The target was a cupin domain-containing protein from Sphaerochaeta. The site was a patch of beta strands and adjoining loops, where two prolines sat among other nonpolar side chains, with open backbone groups and a few charged residues nearby.

This was the target's sequence: MNKLNYDDTTEITMAPGVSRRVLSHTPELMLVEVTFASGAIVPVHSHPHQQISYIKAGRFSFTNKGESEEAGPGDSLAFASNVEHGVSCLEDGVVLDCFTPAREDFL

And this was the starting design, an 88-residue minibinder: GVTVIELDVDEETLEETMRFVRRRLKAEPKDKEFRTDWEYEPGSLTFILRRGDLIIRVRLRAPSQATLMRMIREFNDFVIELRRELEQ

Structure prediction before any mutation:
């Protein structure tokens, strides 16, 4: 068991009002905490990693292939490899992203 | 080879820039894939739009975070719509 203390993680600003912290990871799995201010956007993009997004707090609009769905606390979304997606924050919040394989570009 | 166009955009020129980007990307062959990404530094966010051998870098700049966030929302909505148009 390899526990990572939250206070040892590094906050990286990704976009205006959006920051991430890489949490525990292995080569095959990575957990990332993404913190959003209301109105902040992660622009549409894609990556080869599969992703699950879990809404810990706040309210969000997720875009996938030009269609949007709102998500709130307790909801989760799954994105296959290379699927275009983006996120708009509606109320200050936190999303937990799980990737497989790990996002080496975050390290 | 690869053609790179770099645009530096503020709130006043945003709409004109979107018209140029739409026109220029639609002129590319229909069989080329459209891919997007972005880069961030304090005070600006750059959209990176690629279609085949054409790359357009659109740097959004604003004097405040609130203005930058509004510009990002507007340009992001435009990119979403543009993808639909290019995939028709």
């Amino acid at each position: 068991m390899n526990k990572l203390n939250y206070d040892d993680t590094t906050e990286i600003t990704m976009a205006p009002g959006v920051s991430r912290r890489v949490l525990s990871h292995t080569p095959e799995l990575m957990l990332v905490e993404v913190t959003f201010a209301s109105g902040a956007i992660v622009p549409v993009h894609s990556h080869p990693h599969q992703q699950i997004s879990y809404i810990k707090a706040g309210r969000f609009s997720f875009t996938n292939k030009g269609e949007s769905e709102e998500a709130g606390p307790g909801d989760s979304l799954a994105f296959a490899s290379n699927v275009e997606h983006g996120v708009s924050c509606l109320e200050d919040g936190v999303v937990l992203d799980c990737f497989t394989p790990a996002r080496e570009d975050f390290l | 080879g690869v053609t790179v166009i770099e645009l530096d955009v503020d709130e006043e020129t945003l709409e004109e820039t979107m018209r140029f980007v739409r026109r220029r990307l639609k002129a590319e062959p229909k069989d080329k894939e459209f891919r997007t990404d972005w880069e961030y530094e304090p005070g600006s966010l750059t959209f990176i739009l690629r279609r085949g051998d054409l790359i357009i870098r659109v740097r959004l700049r604003a004097p405040s975070q609130a203005t930058l966030m509004r510009m990002i929302r507007e340009f992001n909505d435009f990119v979403i719509e543009l993808r639909r148009e290019l995939e028709q």

The binder met the site with its second and third strands and its second helix, reaching from the target's Pro16, across Ile41 and Pro43, to Glu84. Each variant was made from the working design, meaning the best one so far, and every swap was in the binder. All the structures were modelled, and computation, with no experiment, decided whether a swap helped binding, hurt it or left it alone.

The first variant combined Q65M and I72V in the second helix, and the predicted effect was negative. Met65 rested against the target's Pro16, as the glutamine had. Ile72, though, had covered the target's Pro16 and Ile41, whereas the shorter valine left both and only grazed Pro43. The binder's Arg84 also stopped packing against the target's Gly66. Lost nonpolar contact at position 72 seemed the likeliest cause, but neither swap was tested alone.

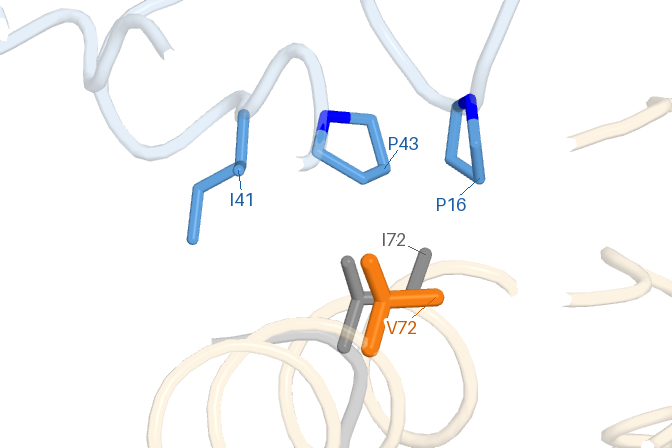
The I72V swap, with the old side chain in gray, the new one in orange, and the target's Pro16, Ile41 and Pro43 in blue. Dashes in these pictures mark polar contacts in a single prediction; some don't hold up in repeat predictions, and the text doesn't count them.

Next came R59K in the fourth strand with Q65E in the second helix, a pair predicted to strengthen binding. Position 59 had no lasting contact with the target as either arginine or lysine, and Glu65 lay against the target's Pro16 just as Gln65 had. The binder's Arg84 again lost its packing with the target's Gly66. These contacts did not explain the gain, and neither swap could take the credit alone. Both went into the working design.

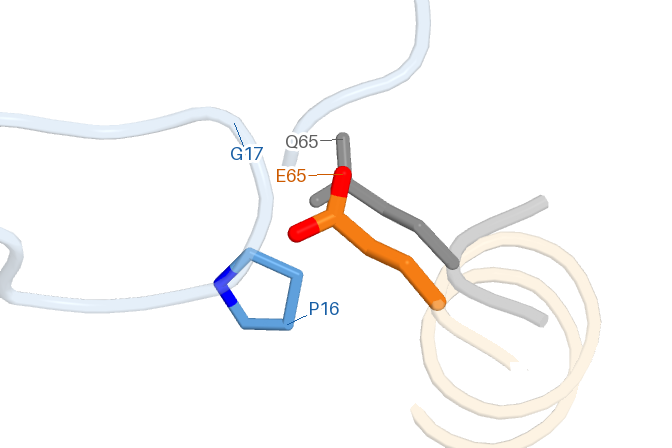
The Q65E swap beside the target's Pro16 and Gly17.

With W38F, in the second strand, the design was more likely to bind, by the model. Tryptophan had nestled among the target's Met14, Val42, Pro43 and His45, and phenylalanine reached the same residues. Perhaps the smaller ring fitted this largely nonpolar spot more comfortably, although the contacts themselves showed no difference. Phe38 was carried forward.

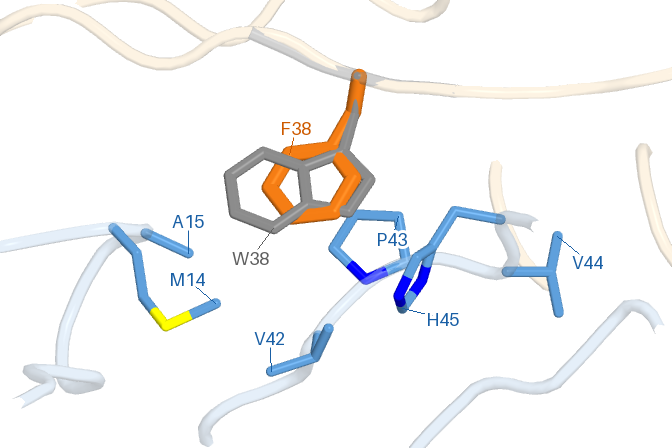
The W38F swap among the target's Met14, Val42, Pro43 and His45.

I72F, back in the second helix, was predicted to weaken binding sharply. The ring kept isoleucine's contacts with the target's Pro16 and Ile41 and added Pro43. Elsewhere, the binder's Arg35 gained hydrogen bonds to the target's Ser46 and Asn82, and its Thr36 backbone bonded to the target's Glu84. But the binder's Leu45 came off the target's Pro43, and its Val79 came off the target's Val44. The bulkier ring may have pushed its neighbours out of place, at a cost the new contacts could not repay. Ile72 stayed.

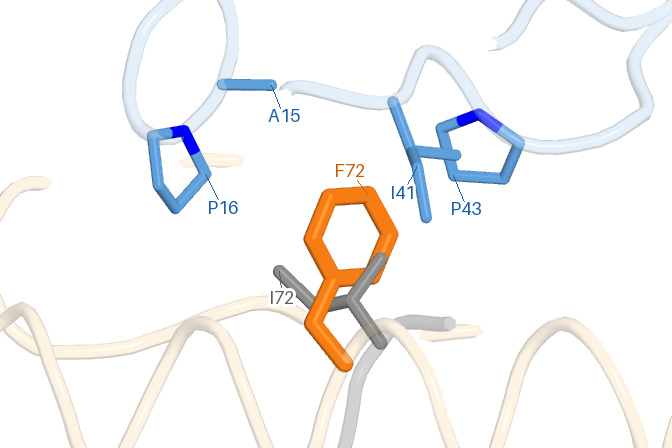
The I72F swap with the target's Ala15, Pro16, Ile41 and Pro43.

In the third strand, L45A had a strongly negative predicted effect. Leucine had spanned the target's Ala15 and Pro43, while alanine held no stable contact at all. The binder's Phe38 also lost the target's Val42 and His45, though its Asn76 picked up the target's Ile41. This suggested that leucine both bridged two stretches of the target and helped to seat the nearby ring.

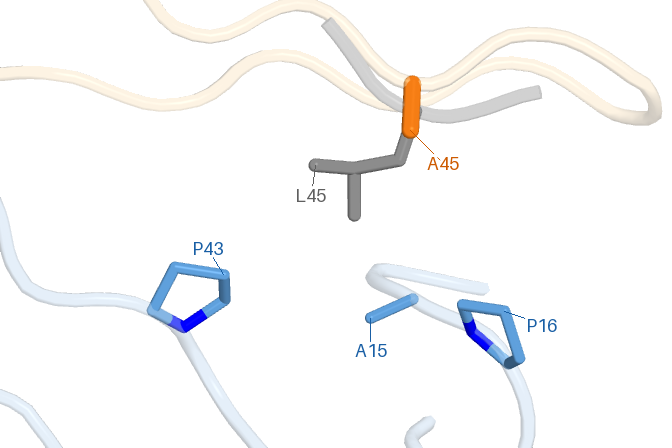
The L45A swap near the target's Ala15, Pro16 and Pro43.

L45H, at the same position, left the design far less likely to bind, by the model. Histidine still reached the target's Pro43 but missed Ala15, and the binder's Asn76 again touched the target's Ile41. Taken with the alanine result, this implied that bulk alone was not enough: a flat, polar ring seemed a poor substitute for a branched hydrocarbon on this nonpolar surface. The working design kept Leu45.

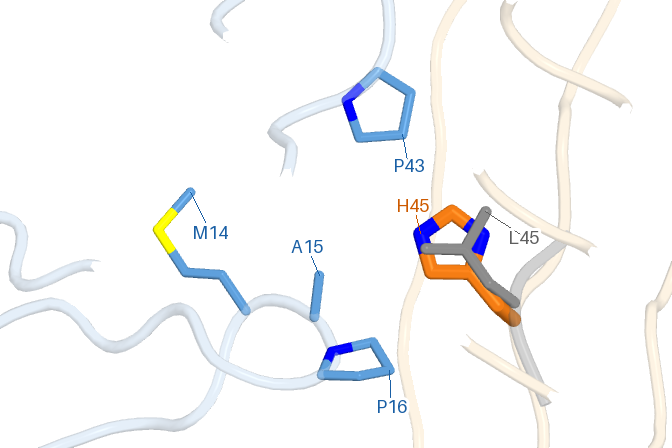
The L45H swap with the target's Met14, Ala15, Pro16 and Pro43.

Y40F, in the second strand, left predicted binding about where it was. Both rings lay along the target's Thr13, Met14, Ala15 and Pro16. Since the swap removed only a hydroxyl, the ring appeared to be doing the work here. With nothing gained, Tyr40 remained.

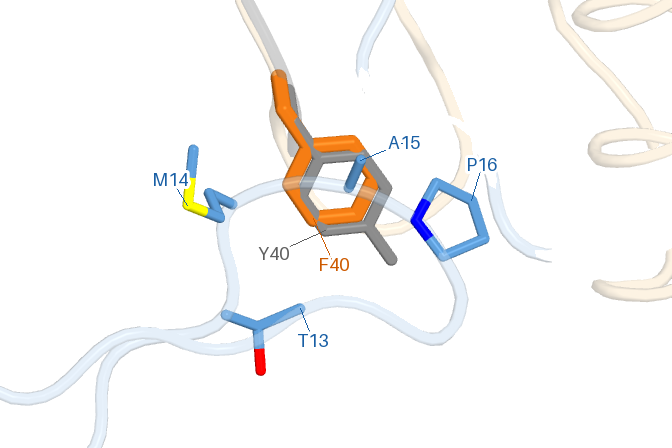
The Y40F swap along the target's Thr13, Met14, Ala15 and Pro16.

For F47N, in the third strand, the predicted effect was essentially neutral. Phenylalanine had leaned on the target's Pro43, and the small, polar asparagine hardly reached it. That particular contact evidently contributed little, a reminder that a residue can touch the target without carrying the interface.

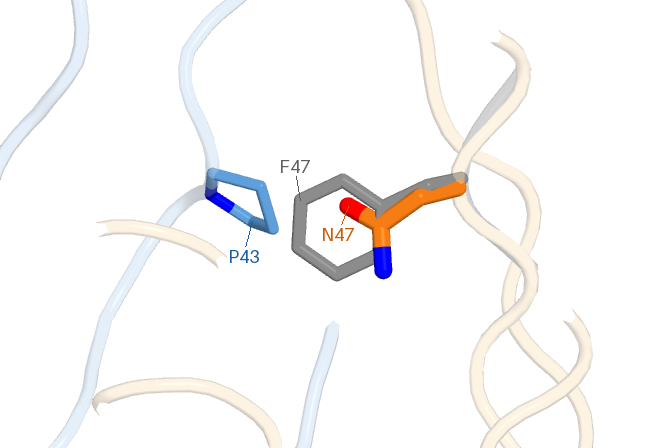
The F47N swap next to the target's Pro43.

F47M likewise made no real difference to predicted binding. Methionine's flexible, nonpolar chain took over the ring's contact with the target's Pro43. Keeping that contact did about as well as nearly losing it, which pointed to a tolerant position, and Phe47 was left in place.

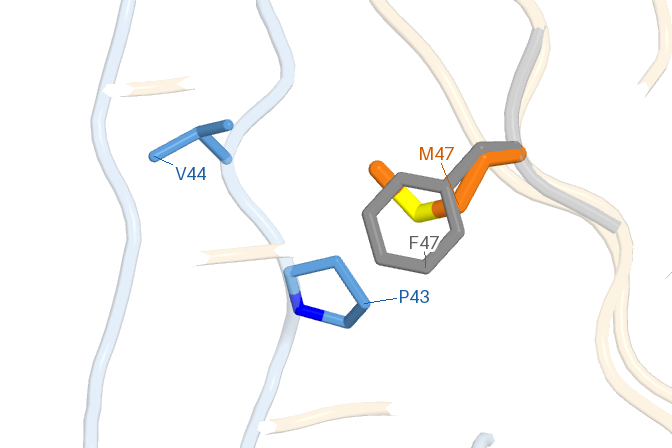
The F47M swap beside the target's Pro43 and Val44.

N76Y, in the second helix, had a positive predicted effect. Asparagine had touched the target's Pro43 and hydrogen-bonded to the backbone of Val44. Tyrosine gave up that bond but spread over the target's Ile41, Pro43 and Gly86, and formed hydrogen bonds with Thr63 and the backbone of Val87. A ring tipped with a hydroxyl plausibly suited a nonpolar surface with polar partners at its far end.

The neighbours shifted too. The binder's Arg35 bonded to the target's Ser46 and Asn82 backbone and settled against Glu84. Meanwhile, the binder's Thr36 lost hydrogen bonds with the target's Ser46 and Glu84, and its Val79 left the target's Val44. The same Arg35 bonds had appeared with I72F, so tyrosine's own contacts seemed the better explanation. Tyr76 joined the working design.

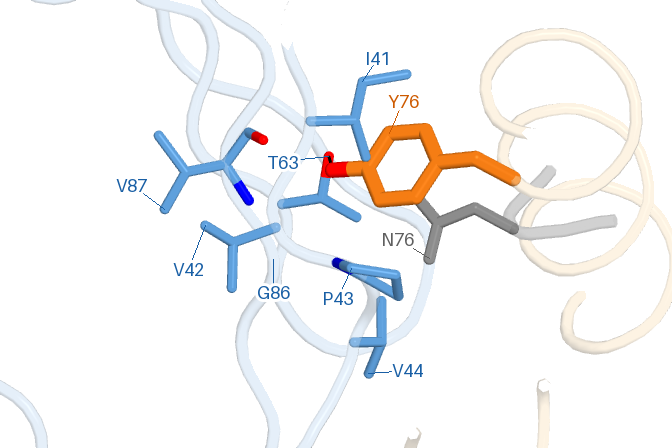
The N76Y swap among the target's Ile41, Pro43, Val44, Thr63, Gly86 and Val87.

F38N, in the second strand, was predicted to weaken binding. In the working design, Phe38 now covered the target's Val42, Pro43 and His45, and asparagine held on to Pro43 alone. Farther away, the binder's Arg83 lost contact with the target's Lys65. Going smaller than tryptophan had helped earlier, but a short amide probably offered too little nonpolar surface for this spot.

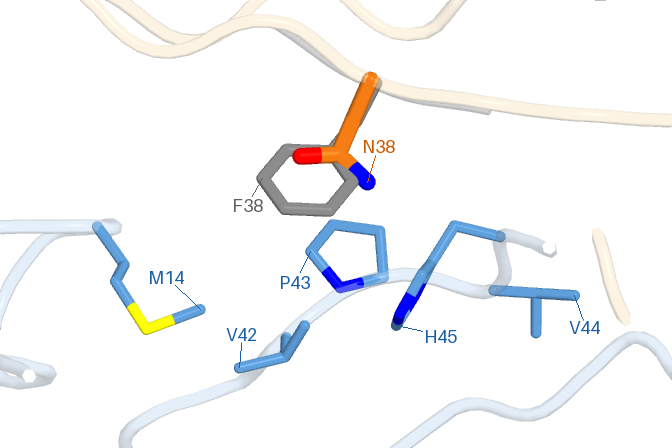
The F38N swap with the target's Val42, Pro43 and His45.

The variant carrying R73L, in the second helix, was less likely to bind, by the model. Arginine and leucine both lay against the target's Ile41, so the contacts left the loss unexplained. Arginine's long stem can cover a nonpolar neighbour while its charged tip stays in water, and that combination may have mattered. Arg73 was retained.

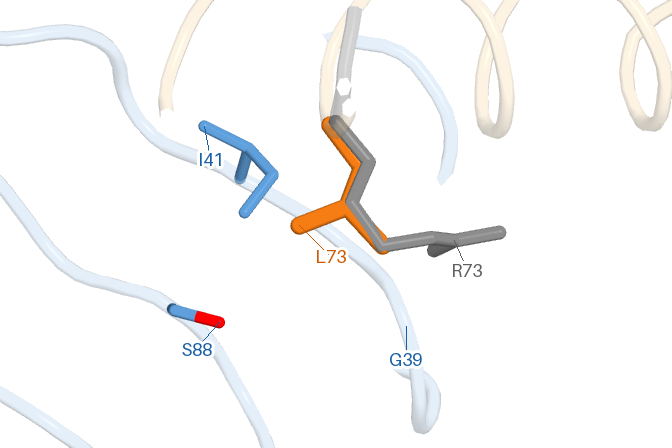
The R73L swap near the target's Gly39, Ile41 and Ser88.

F47Q, in the third strand, was predicted neither to strengthen nor to weaken binding appreciably. Glutamine met the target's Pro43, as phenylalanine had. Aromatic, flexible nonpolar and polar side chains had now all fared alike here, so the target seemed to ask little of this position. The working design did not change.

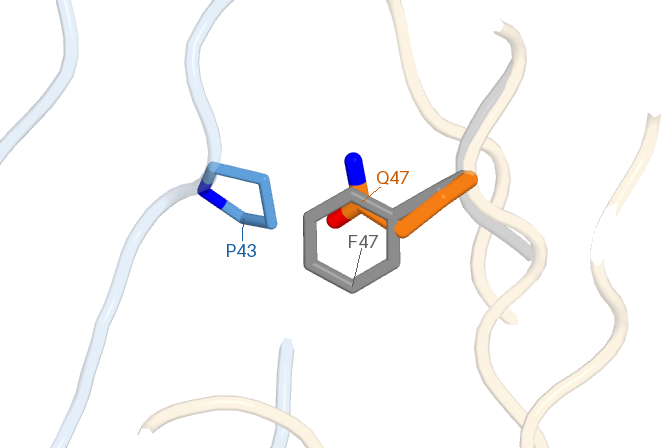
The F47Q swap next to the target's Pro43.

With F38Y, in the second strand, the design was about as likely to bind as before, by the model. Tyrosine reproduced phenylalanine's contacts with the target's Val42, Pro43 and His45. Set beside tryptophan and asparagine, this suggested a preference for a single aromatic ring, with or without a hydroxyl. Phe38 stayed.

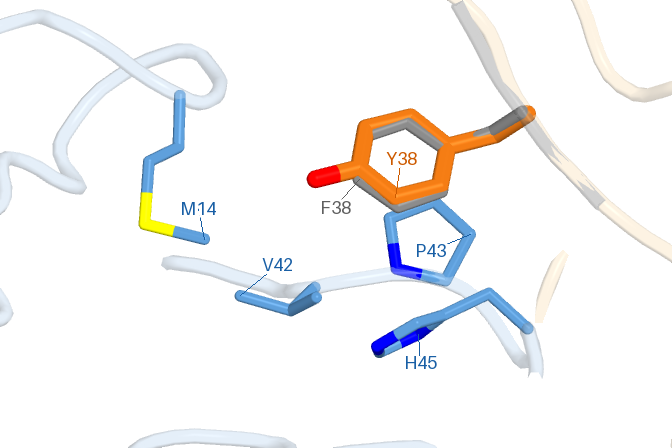
The F38Y swap among the target's Met14, Val42, Pro43 and His45.

Along the same strand, the predicted effect of Y40R was severely negative. Tyrosine had covered the target from Thr13 through Pro16. With arginine, the binder could not be placed reliably on the target, so there were no new contacts to interpret. Because phenylalanine had been tolerated, a reasonable inference was that this stretch needed a flat aromatic face, which a flexible, charged chain could not supply.

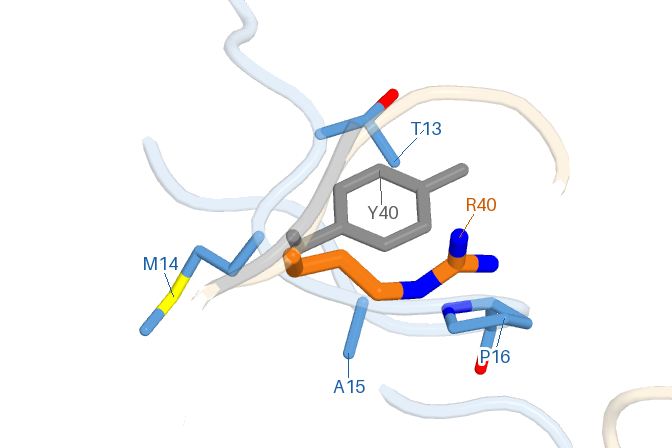
The Y40R swap, with the variant laid onto the earlier design's pose, beside the target's Thr13, Met14, Ala15 and Pro16.

R83E reversed a charge near the end of the second helix, and predicted binding was essentially unchanged. Arginine had rested on the target's Lys65 and formed a salt bridge with Glu84. Glutamate instead hydrogen-bonded to the backbone of the target's Gly66 and sat close to the like charge of Glu84. The new bond may have compensated, or the salt bridge may have been worth little, as is common where water screens charges. The swap was not kept.

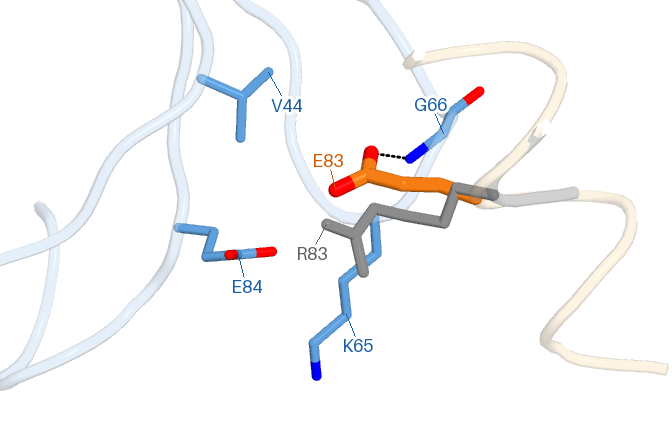
The R83E swap with the target's Lys65, Gly66 and Glu84.

T36V in the second strand, together with R84H in the second helix, was predicted to weaken binding greatly. Thr36 had hydrogen-bonded to the backbone of the target's Val44 and, through its own backbone, to the target's Glu84. Valine, similar in size but lacking the hydroxyl, merely brushed those residues. The binder's Arg84 had bonded to the backbone of the target's Gly66, whereas histidine only rested against it. The binder's Tyr76 also gained contact with the target's Val44. The lost hydrogen bonds were the probable cause, but the damage could not be assigned to either swap, and both were dropped.

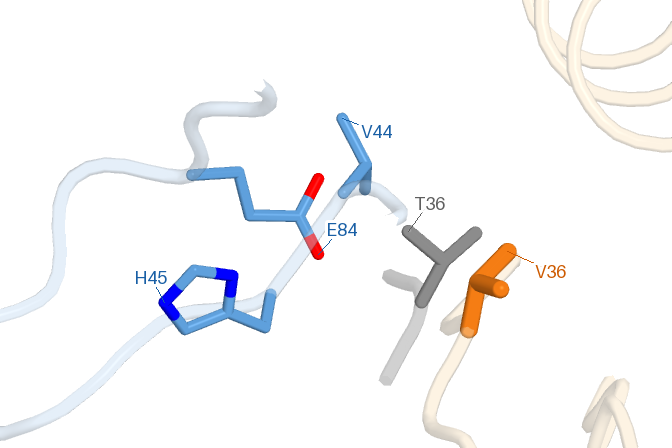
The T36V swap near the target's Val44, His45 and Glu84.

The best design overall therefore carried W38F, R59K, Q65E and N76Y. By the model, it was far more likely to bind than the starting design, and its interface was predicted with confidence.

Its sequence was: GVTVIELDVDEETLEETMRFVRRRLKAEPKDKEFRTDFEYEPGSLTFILRRGDLIIRVKLRAPSEATLMRMIREFYDFVIELRRELEQ

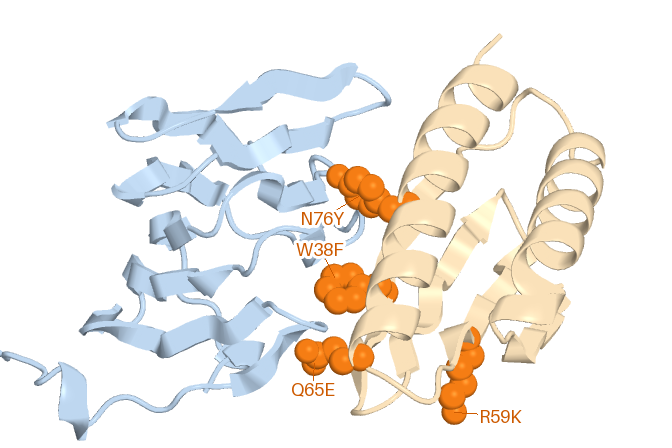
The whole final complex, with the target in pale blue, the binder in pale orange, and the side chains that differ from the start as orange spheres.

So what did this target want from a binder? The predictions favored closely fitted nonpolar cover around the target's Pro16, Ile41 and Pro43. On the binder's strands, that meant phenylalanine or tyrosine at positions 38 and 40, and leucine at 45. On its helix, it meant isoleucine at 72, arginine over leucine at 73, and a tyrosine at 76 that could both pack and reach hydrogen-bonding partners. They also favored keeping the binder's Thr36 and Arg84, which bonded to the target's backbone, and adopting Lys59 with Glu65, though each of those pairs was judged only together. Binder positions 47 and 83 left room for choice. The things to avoid, by the model, were a short polar residue at 38, a flexible charged one at 40, a small or polar one at 45, and a bulky ring at 72.